Student: The target is a transcription regulator AsnC/Lrp ligand binding domain-containing protein from the TACK group.

Target sequence: MDTIEVNPRKLGFEFDTFIGIDVRPERYINVLEKLKSLKEVISLYSSSGDHMALIRCWFRSSGELVNFVRKLRKVEGITRVCPAIVLERIK

Starting antibody Fv, each chain numbered sequentially: VH: QVQLVQSGAEVKKPGSSVKVSCKASGYTFTDYMLNWVRQAPGQGLEWMGEIVASNGKTYYNEKFKAKATITADKSTSTAYMELSSLRSEDTAVYYCARDDDDDEVKMDYWGQGTTVTVSS VL: DIQMTQSPSSLSASVGDRVTITCRASQDILDLLNWYQQKPGKAPKLLIYYSDKLQSGVPSRFSGSGSGTDFTFTISSLQPEDIATYFCQQVLNTTYTFGGGTKVEIK

Here is the predicted structure of the unmutated complex.
């Protein structure tokens, strides 16, 4: 049985993005709860020791992506937002 | 019409501080971010940081985080950048530029620049 | 941080020439690249946003193209008033890195 991968392009999403997020220690839990609530966030991974989060998001356009990045930058406690675009699947 | 008018040129001694202002007019100040960009003599442009005019939240280029403090006063539609512990390498032209925080990411209007000269 | 490598650092061309400037990003930035013109003693002026979109009021001889990591800015027919330094800027992430600039002069 072959593994079925979700193809974001069949759902109208042109961009598959990982976004790295740095958070002030005192706001970490609150920011994680906020990120969990956002519909754009497909996956959320946390690193408690360095107060970081990594989210995977799908976007319909580059404009959608940067507007979401700006939304994140307004969240109290977030200190850095670094998106990276998935170029290709290596494996 | 949109204008960003910056404070005048400053000549400062090493170790002192300077506060540059950027007064906005012709638009709703709180709908925009204000950016600060530096240009040392004969050099390119370096983004220093930004402030969300509506709530005062700031982001800094790590290179300038210990050097610069960015603030805004909504009541006067004015952004400020204070540079501390000035050294000769801080000699540059400092620009403010606006960026619509609900639209395309682009710095469509710039202030005229403020020249800060640090000399002994 | 995303590094922006702009080339050439300077060029000299005649009025009417086609001028091409390139920028390379250290990672994929989609089409999120802007181009600015800076005349001596003046603030930068936005010409192109998001790789190929012409800012209002900018002459059509200016154009841009590219996506991913490689971007091109073109002046189709160089005019005397186009003497300036041109900068690219990535707008994907929070540092909004500028390229090193390209000084364009008339022969």
């Amino acid at each position: 049985m072959d593994t079925i991968e979700v193809n974001p392009r069949k759902l109208g999403f042109e961009f598959d993005t990982f976004i790295g997020i740095d958070v002030r220690p005192e706001r970490y839990i609150n920011v994680l709860e906020k990120l969990k609530s956002l519909k754009e966030v497909i996956s959320l991974y946390s690193s408690s020791g360095d107060h970081m989060a990594l989210i995977r998001c799908w976007f319909r356009s580059s404009g959608e992506l940067v507007n979401f990045v700006r939304k994140l930058r307004k969240v109290e406690g977030i200190t850095r937002v670094c998106p990276a675009i998935v170029l290709e699947r290596i494996k | 019409q949109v204008q960003l008018v910056q404070s005048g040129a400053e000549v400062k001694k090493p170790g002192s501080s300077v506060k540059v202002s950027c007064k906005a007019s012709g638009y709703t100040f709180t709908d925009y971010m204000l950016n600060w960009v530096r240009q040392a003599p004969g050099q390119g442009l370096e983004w220093m940081g930004e402030i969300v005019a509506s709530n005062g939240k700031t982001y800094y280029n790590e290179k300038f985080k210990a050097k610069a403090t960015i603030t805004a006063d909504k009541s006067t539609s004015t952004a400020y950048m204070e540079l501390s512990s000035l050294r000769s390498e801080d000699t540059a032209v400092y620009y403010c530029a606006r960026d619509d925080d609900d639209d395309e990411v682009k710095m469509d209007y710039w202030g005229q620049g403020t020249t800060v000269t640090v000399s002994s | 941080d995303i590094q922006m490598t702009q080339s050439p650092s300077s060029l000299s061309a005649s009025v009417g020439d086609r001028v091409t400037i390139t920028c390379r990003a250290s990672q994929d930035i989609l089409d999120l690249l802007n181009w600015y013109q800076q005349k001596p003693g003046k603030a930068p002026k936005l010409l192109i946003y998001y790789s190929d979109k012409l800012q209002s009021g900018v002459p059509s001889r200016f154009s841009g193209s590219g996506s991913g990591t490689d971007f091109t800015f073109t002046i189709s027919s160089l005019q005397p008033e186009d003497i300036a330094t041109y900068f690219c800027q990535q707008v994907l992430n929070t540092t909004y890195t500028f390229g090193g600039g390209t000084k364009v002069e008339i022969k």

All structures and outcomes here are computed predictions, untested by experiment.

What happens in the first trial, with VH V105L and VL N93A?

Tutor: Predicted binding is essentially unchanged, so the starting design remains the baseline. Leucine in CDR-H3 covers target V66 and R70 just as valine does. Alanine in CDR-L3 adds a contact with target P83, without evident benefit.

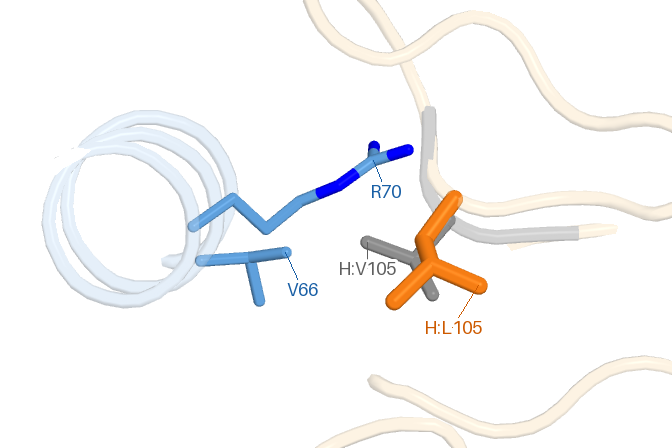
VH V105L beside target V66 and R70, with the old side chain gray, the new one orange and target residues blue. Here and below, any dashes link polar atoms that lie close in one sampled model; the text goes by what most predictions agree on, which may be fewer bonds.

Student: What about VH Y59F and D101K with VL L30Q and L92I?

Tutor: Predicted binding is sharply reduced, and the antibody cannot be placed reliably. In the baseline, VH Y59 hydrogen-bonds to the backbone of target R73 and I78, VH D101 pairs with target K74, and both VL leucines cover a hydrophobic patch around target I85. Losing the hydroxyl, reversing the charge or disturbing that packing could each hurt.

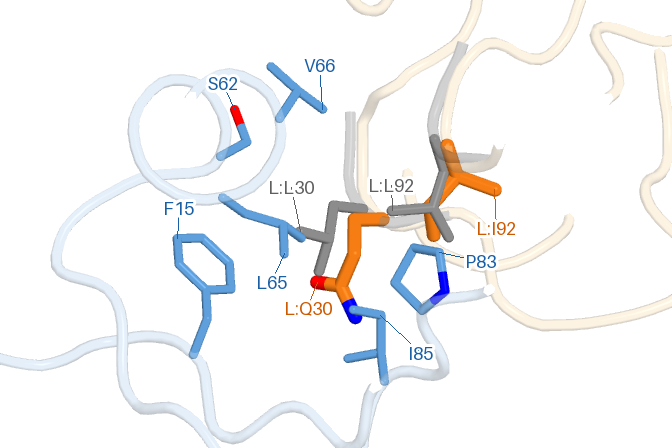
VL L30Q and L92I with target F15, S62, L65, V66, P83 and I85.

Student: And VL D28T with D31K?

Tutor: This variant is predicted to bind far more weakly, with no dependable pose. These CDR-L1 aspartates originally meet target I85 and L87 (D28) and hydrogen-bond to target S62 (D31). Lysine may be too long for that bond.

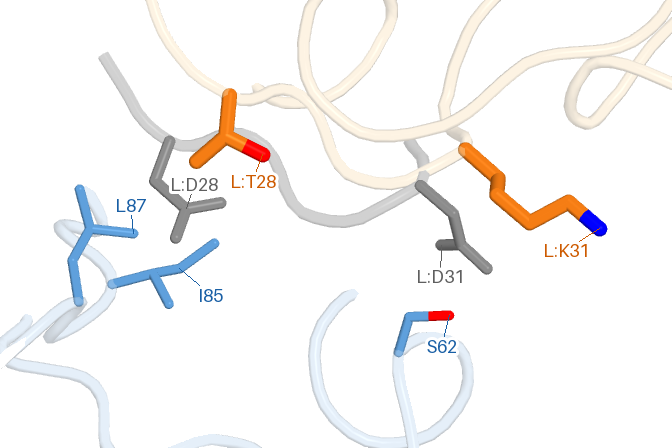
VL D28T and D31K near target S62, I85 and L87.

Student: How do VH E50W, D100W and D101Y fare with VL D31Q?

Tutor: Predicted binding is greatly reduced, and the pose is uncertain. In the baseline, VH E50 and D101 form salt bridges with target R73 and K74, while the VH D100 backbone bonds to target R70. Bulky aromatics probably suit this basic helix less than acids do.

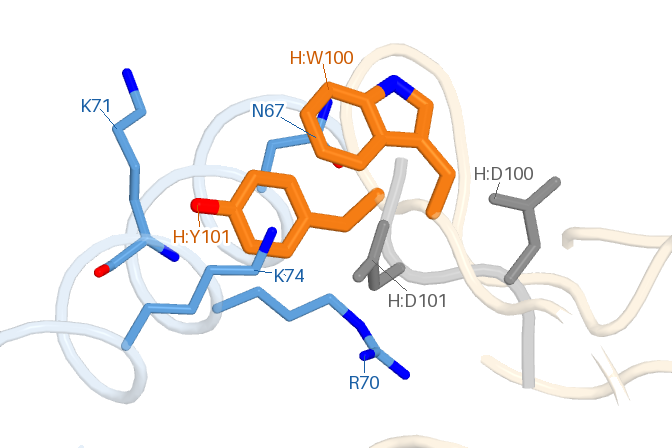
VH D101Y and D100W with target N67, R70, K71 and K74.

Student: What about VH M33Y with VL N93M?

Tutor: The modelled interface improves, and this becomes the baseline. In CDR-H1, methionine only grazes target R70, whereas tyrosine lies against R70 and K74. VL M93 reaches target P83, where asparagine has no stable contact. Elsewhere, VL Y96 gains a hydrogen bond to target R73, while VH D101, VH D103 and VL T94 lose some contact. The added packing plausibly helps, though neither mutation is isolated.

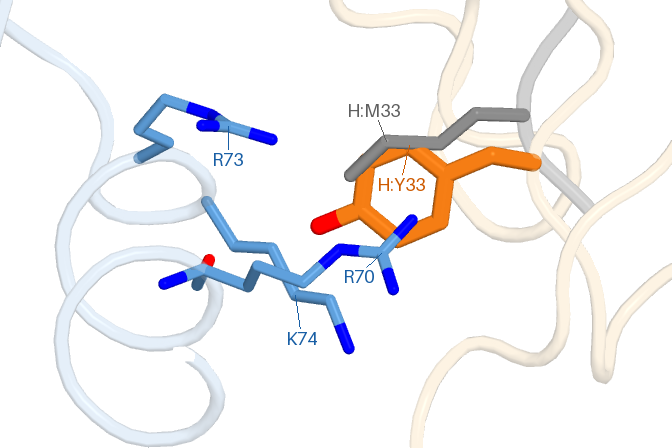
VH M33Y beside target R70, R73 and K74.

Student: From there, what do VH V105L and VL T94L do?

Tutor: Predicted binding is about the same, so neither is kept. VH L105 again covers target V66 and R70, and VL L94 rests against target R73, which threonine only brushes. VH E50 gains a salt bridge to target R70, but VH K57 leaves target K74.

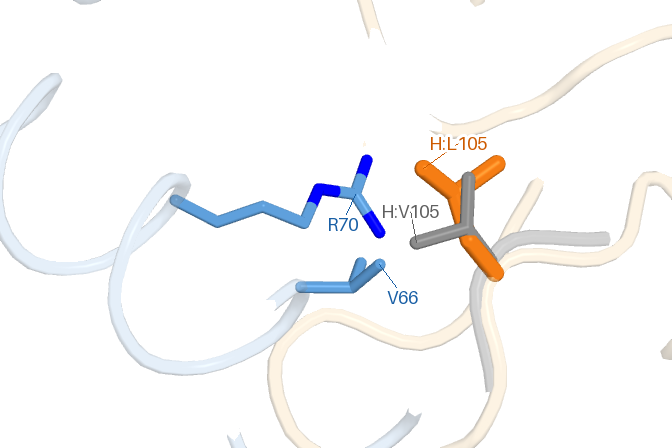
VH V105L with target V66 and R70.

Student: And VH Y33F, D101P and D102N with VL D31I?

Tutor: Predicted binding is much reduced, leaving no trustworthy pose. Proline cannot keep the salt bridge to target K74, nor can isoleucine's side chain hydrogen-bond to target S62. Either loss might contribute.

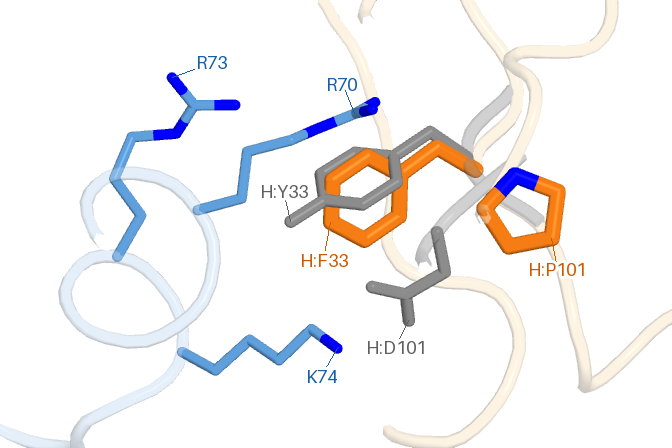
VH Y33F and D101P near target R70, R73 and K74.

Student: What follows from VH Y33M, Y59F and V105P with VL L92I?

Tutor: The design is predicted to bind more weakly. VH M33 gives up tyrosine's packing on target R70 and K74, and VH F59 touches target R73 and T79 but loses the backbone hydrogen bonds. These seem the likelier causes, since VH P105 and VL I92 retain their predecessors' contacts.

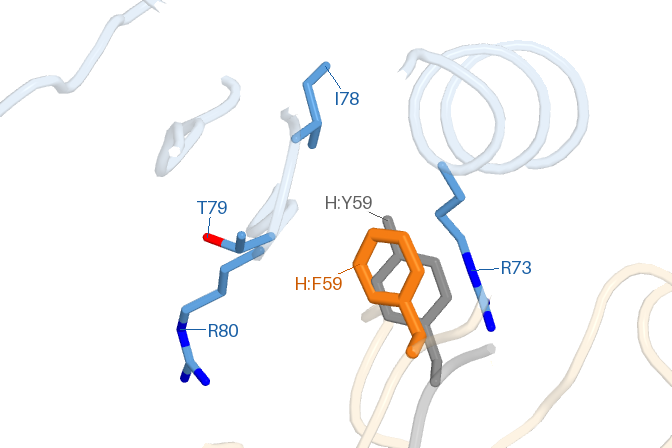
VH Y59F with target R73, I78, T79 and R80.

Student: How about VH Y59H with VL D28N, D31L and Y96K?

Tutor: The modelled interface deteriorates badly. Hydrogen bonds vanish from VH 59 to the target backbone, VL 31 to target S62 and VL 96 to target R73, which also loses its bridge with VH E50. New packing of VL N28 on target L87 apparently cannot compensate.

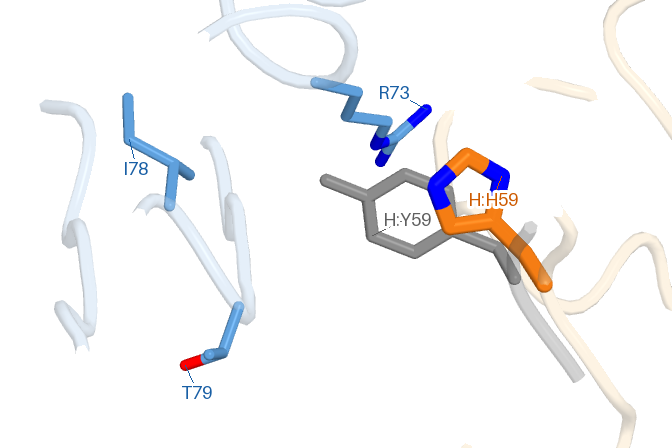
VH Y59H beside target R73, I78 and T79.

Student: And VH D99Y with VL Y50N, T94I and Y96F?

Tutor: Predicted binding is heavily reduced, with no reliable placement. The mutations remove the VH D99 charge that pairs with target R70 and the hydroxyl of VL Y96, which bonds to target R73, possibly leaving both arginines short of partners.

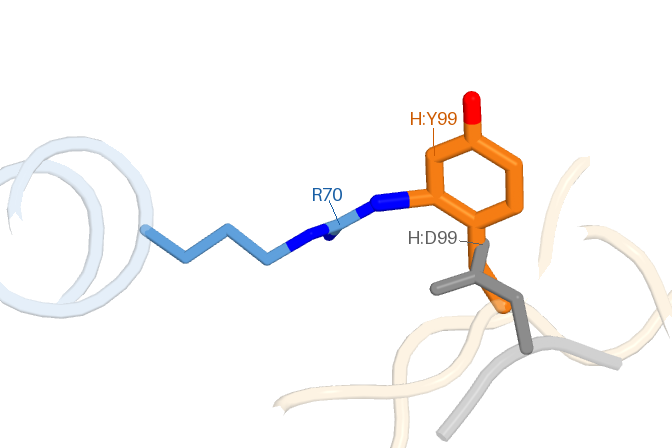
VH D99Y near target R70.

Student: What about VH Y59V, D100G and D102S with VL Y96F?

Tutor: This is predicted to bind far more weakly. VH V59 touches target R73 and K74 without tyrosine's backbone bonds, and VH G100 loses target R70. VL F96 and VH E50 both abandon target R73 for its neighbours. New bonds, including one from the VH S102 backbone to target N67, seem a poor exchange.

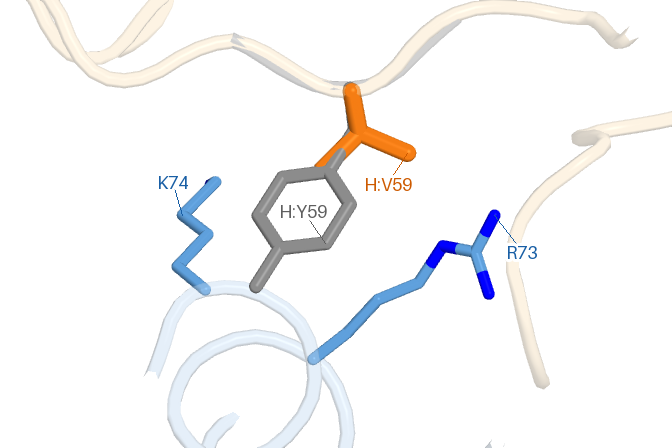
VH Y59V with target R73 and K74.

Student: How does VH V52I fare with VL L30I, D31N and T94L?

Tutor: It is predicted to bind more tightly, and all four mutations join the baseline. VH I52 still meets target K74, and VL I30 still covers target F15, S62 and I85. VL N31 keeps the bond to target S62, suggesting that no charge is needed there. VL L94 adds packing on target R73, but it brings no gain when paired with VH V105L, so the contacts do not fully explain this result.

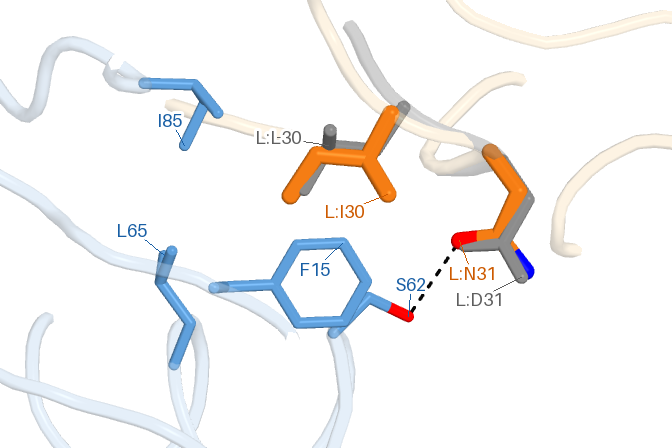
VL L30I and D31N beside target F15, S62, L65 and I85.

Student: What do VH D99S and D103G do?

Tutor: Predicted binding is roughly unchanged, and the baseline stays. Serine loses the salt bridge to target R70, while glycine's backbone gains a hydrogen bond to that arginine. One may offset the other, or the bridge may be dispensable.

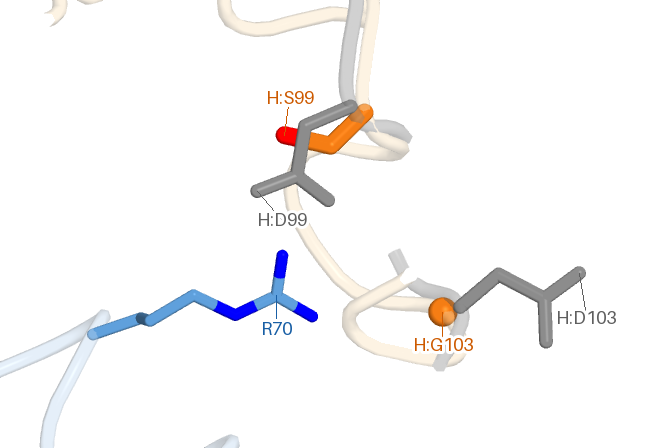
VH D103G and D99S with target R70.

Student: And VH D101M with V105F?

Tutor: The modelled interface deteriorates severely. Methionine loses the salt bridge to target K74, and phenylalanine keeps target R70 but leaves V66. The links from VH E50 to target R73 and VH Y59 to target I78 also break. The lost charge or the larger ring may shift the antibody.

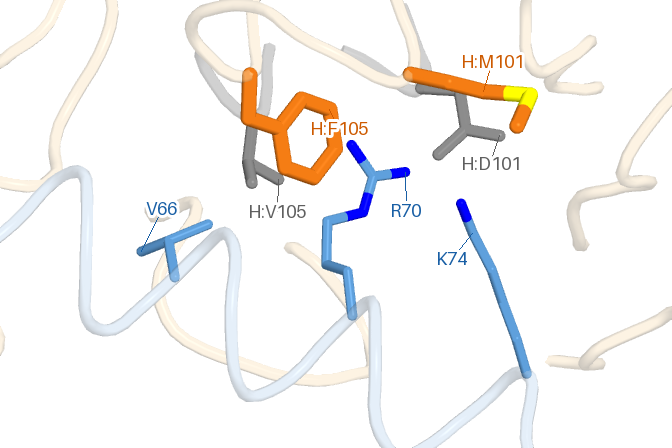
VH V105F and D101M near target V66, R70 and K74.

Student: What about VH Y59D with VL Y96G?

Tutor: Predicted binding is strongly reduced. Aspartate forms a salt bridge with target R73 but gives up tyrosine's backbone bonds and packing, while glycine loses the hydrogen bond to R73. Charge pairing alone apparently cannot replace the two tyrosines.

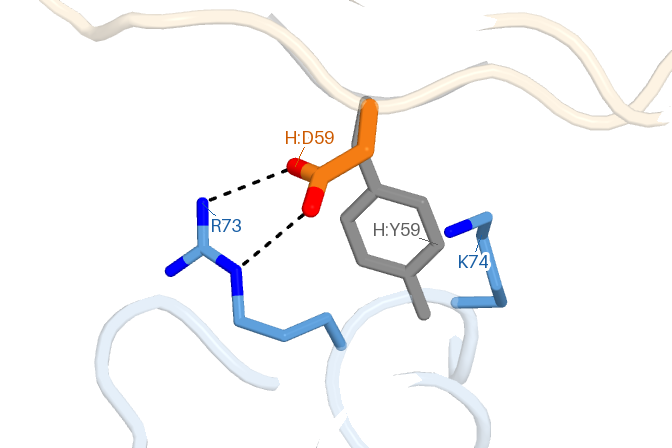
VH Y59D beside target R73 and K74.

Student: How do VH Y33D and K57L fare with VL L94E and Y96D?

Tutor: The variant is predicted to bind much more weakly. VH L57 loses lysine's bonds to the backbone of target R73, V75 and I78, and VH D33 scarcely reaches target R70. VL E94 bonds to the backbone of target V81, and VL D96 trades target R73 for a salt bridge with R70. Extra acids seem not to repay the lost contacts.

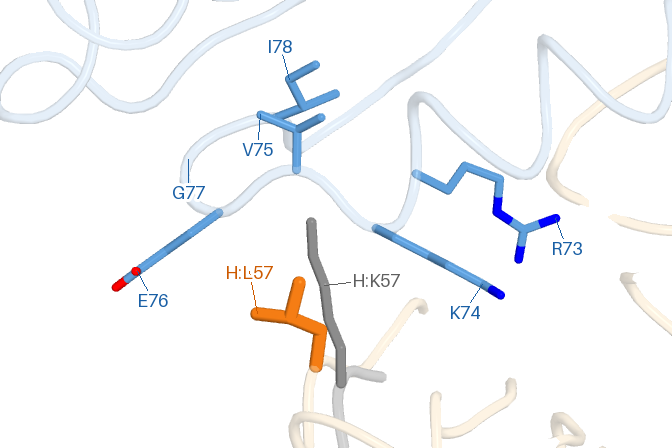
VH K57L with target R73, K74, V75, E76, G77 and I78.

Student: And VH D99K with D101T?

Tutor: Predicted binding is drastically reduced, and no convincing pose emerges. The acids pairing with target R70 and K74 are gone, and the lysine probably repels this positive surface.

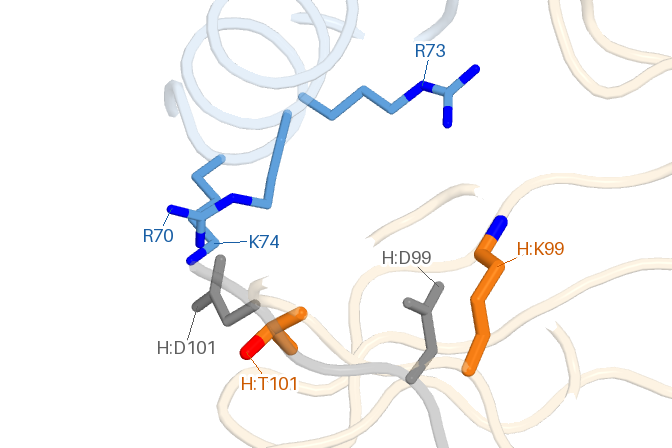
VH D101T and D99K near target R70, R73 and K74.

Student: What about VH Y59F with VL Y96W?

Tutor: The modelled interface deteriorates. Phenylalanine stays against target R73 but loses the backbone bonds to R73 and I78, while tryptophan only skims R73 instead of bonding to it. This suggests that one or both hydroxyls matter.

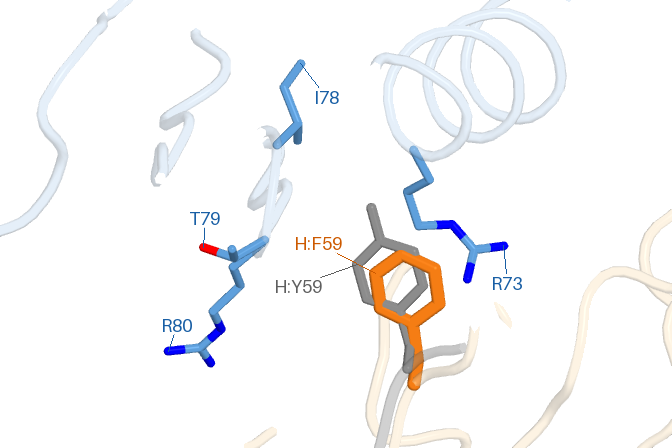
VH Y59F beside target R73, I78, T79 and R80.

Student: Which design is best overall?

Tutor: The one carrying VH M33Y and V52I with VL L30I, D31N, N93M and T94L. It is predicted to bind far more tightly than the start, with moderate confidence in its interface.

Its sequence: VH: QVQLVQSGAEVKKPGSSVKVSCKASGYTFTDYYLNWVRQAPGQGLEWMGEIIASNGKTYYNEKFKAKATITADKSTSTAYMELSSLRSEDTAVYYCARDDDDDEVKMDYWGQGTTVTVSS VL: DIQMTQSPSSLSASVGDRVTITCRASQDIINLLNWYQQKPGKAPKLLIYYSDKLQSGVPSRFSGSGSGTDFTFTISSLQPEDIATYFCQQVLMLTYTFGGGTKVEIK

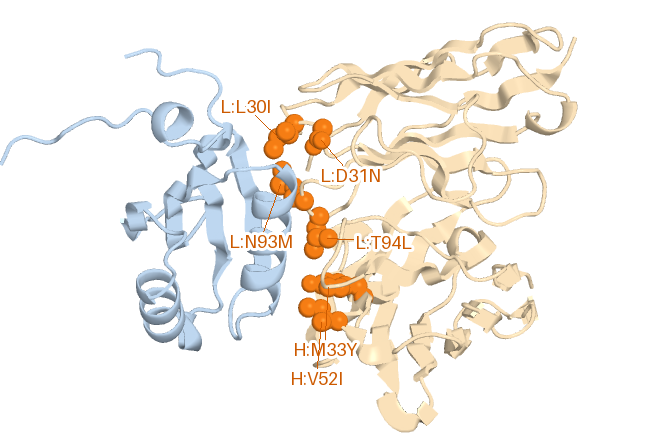
The final complex, with the target pale blue, the binder pale orange and the mutated side chains as orange spheres.

Student: What does this target want from a binder?

Tutor: The predictions favor surrounding target R70, R73 and K74 with charge, hydrogen bonds and packing. That means acids at VH 50 and 101, lysine at VH 57 and tyrosine at VH 59 for the target backbone, and tyrosines at VH 33 and VL 96 for the arginines.

They also favor medium-sized hydrophobic side chains: VL 30 on target F15 and I85, VL 32 and VH 105 on target V66, VL 92 and 93 on target P83, and VL 94 and VH 52 along target R73 and K74. Aspartate or asparagine at VL 31 suits target S62.

They disfavor replacing VH Y59, VH D101 or VL Y96, and adding lysines or bulky aromatics to CDR-H3, although VH 99 tolerates serine alongside VH D103G. Every trial combines mutations, so these individual preferences remain inferences.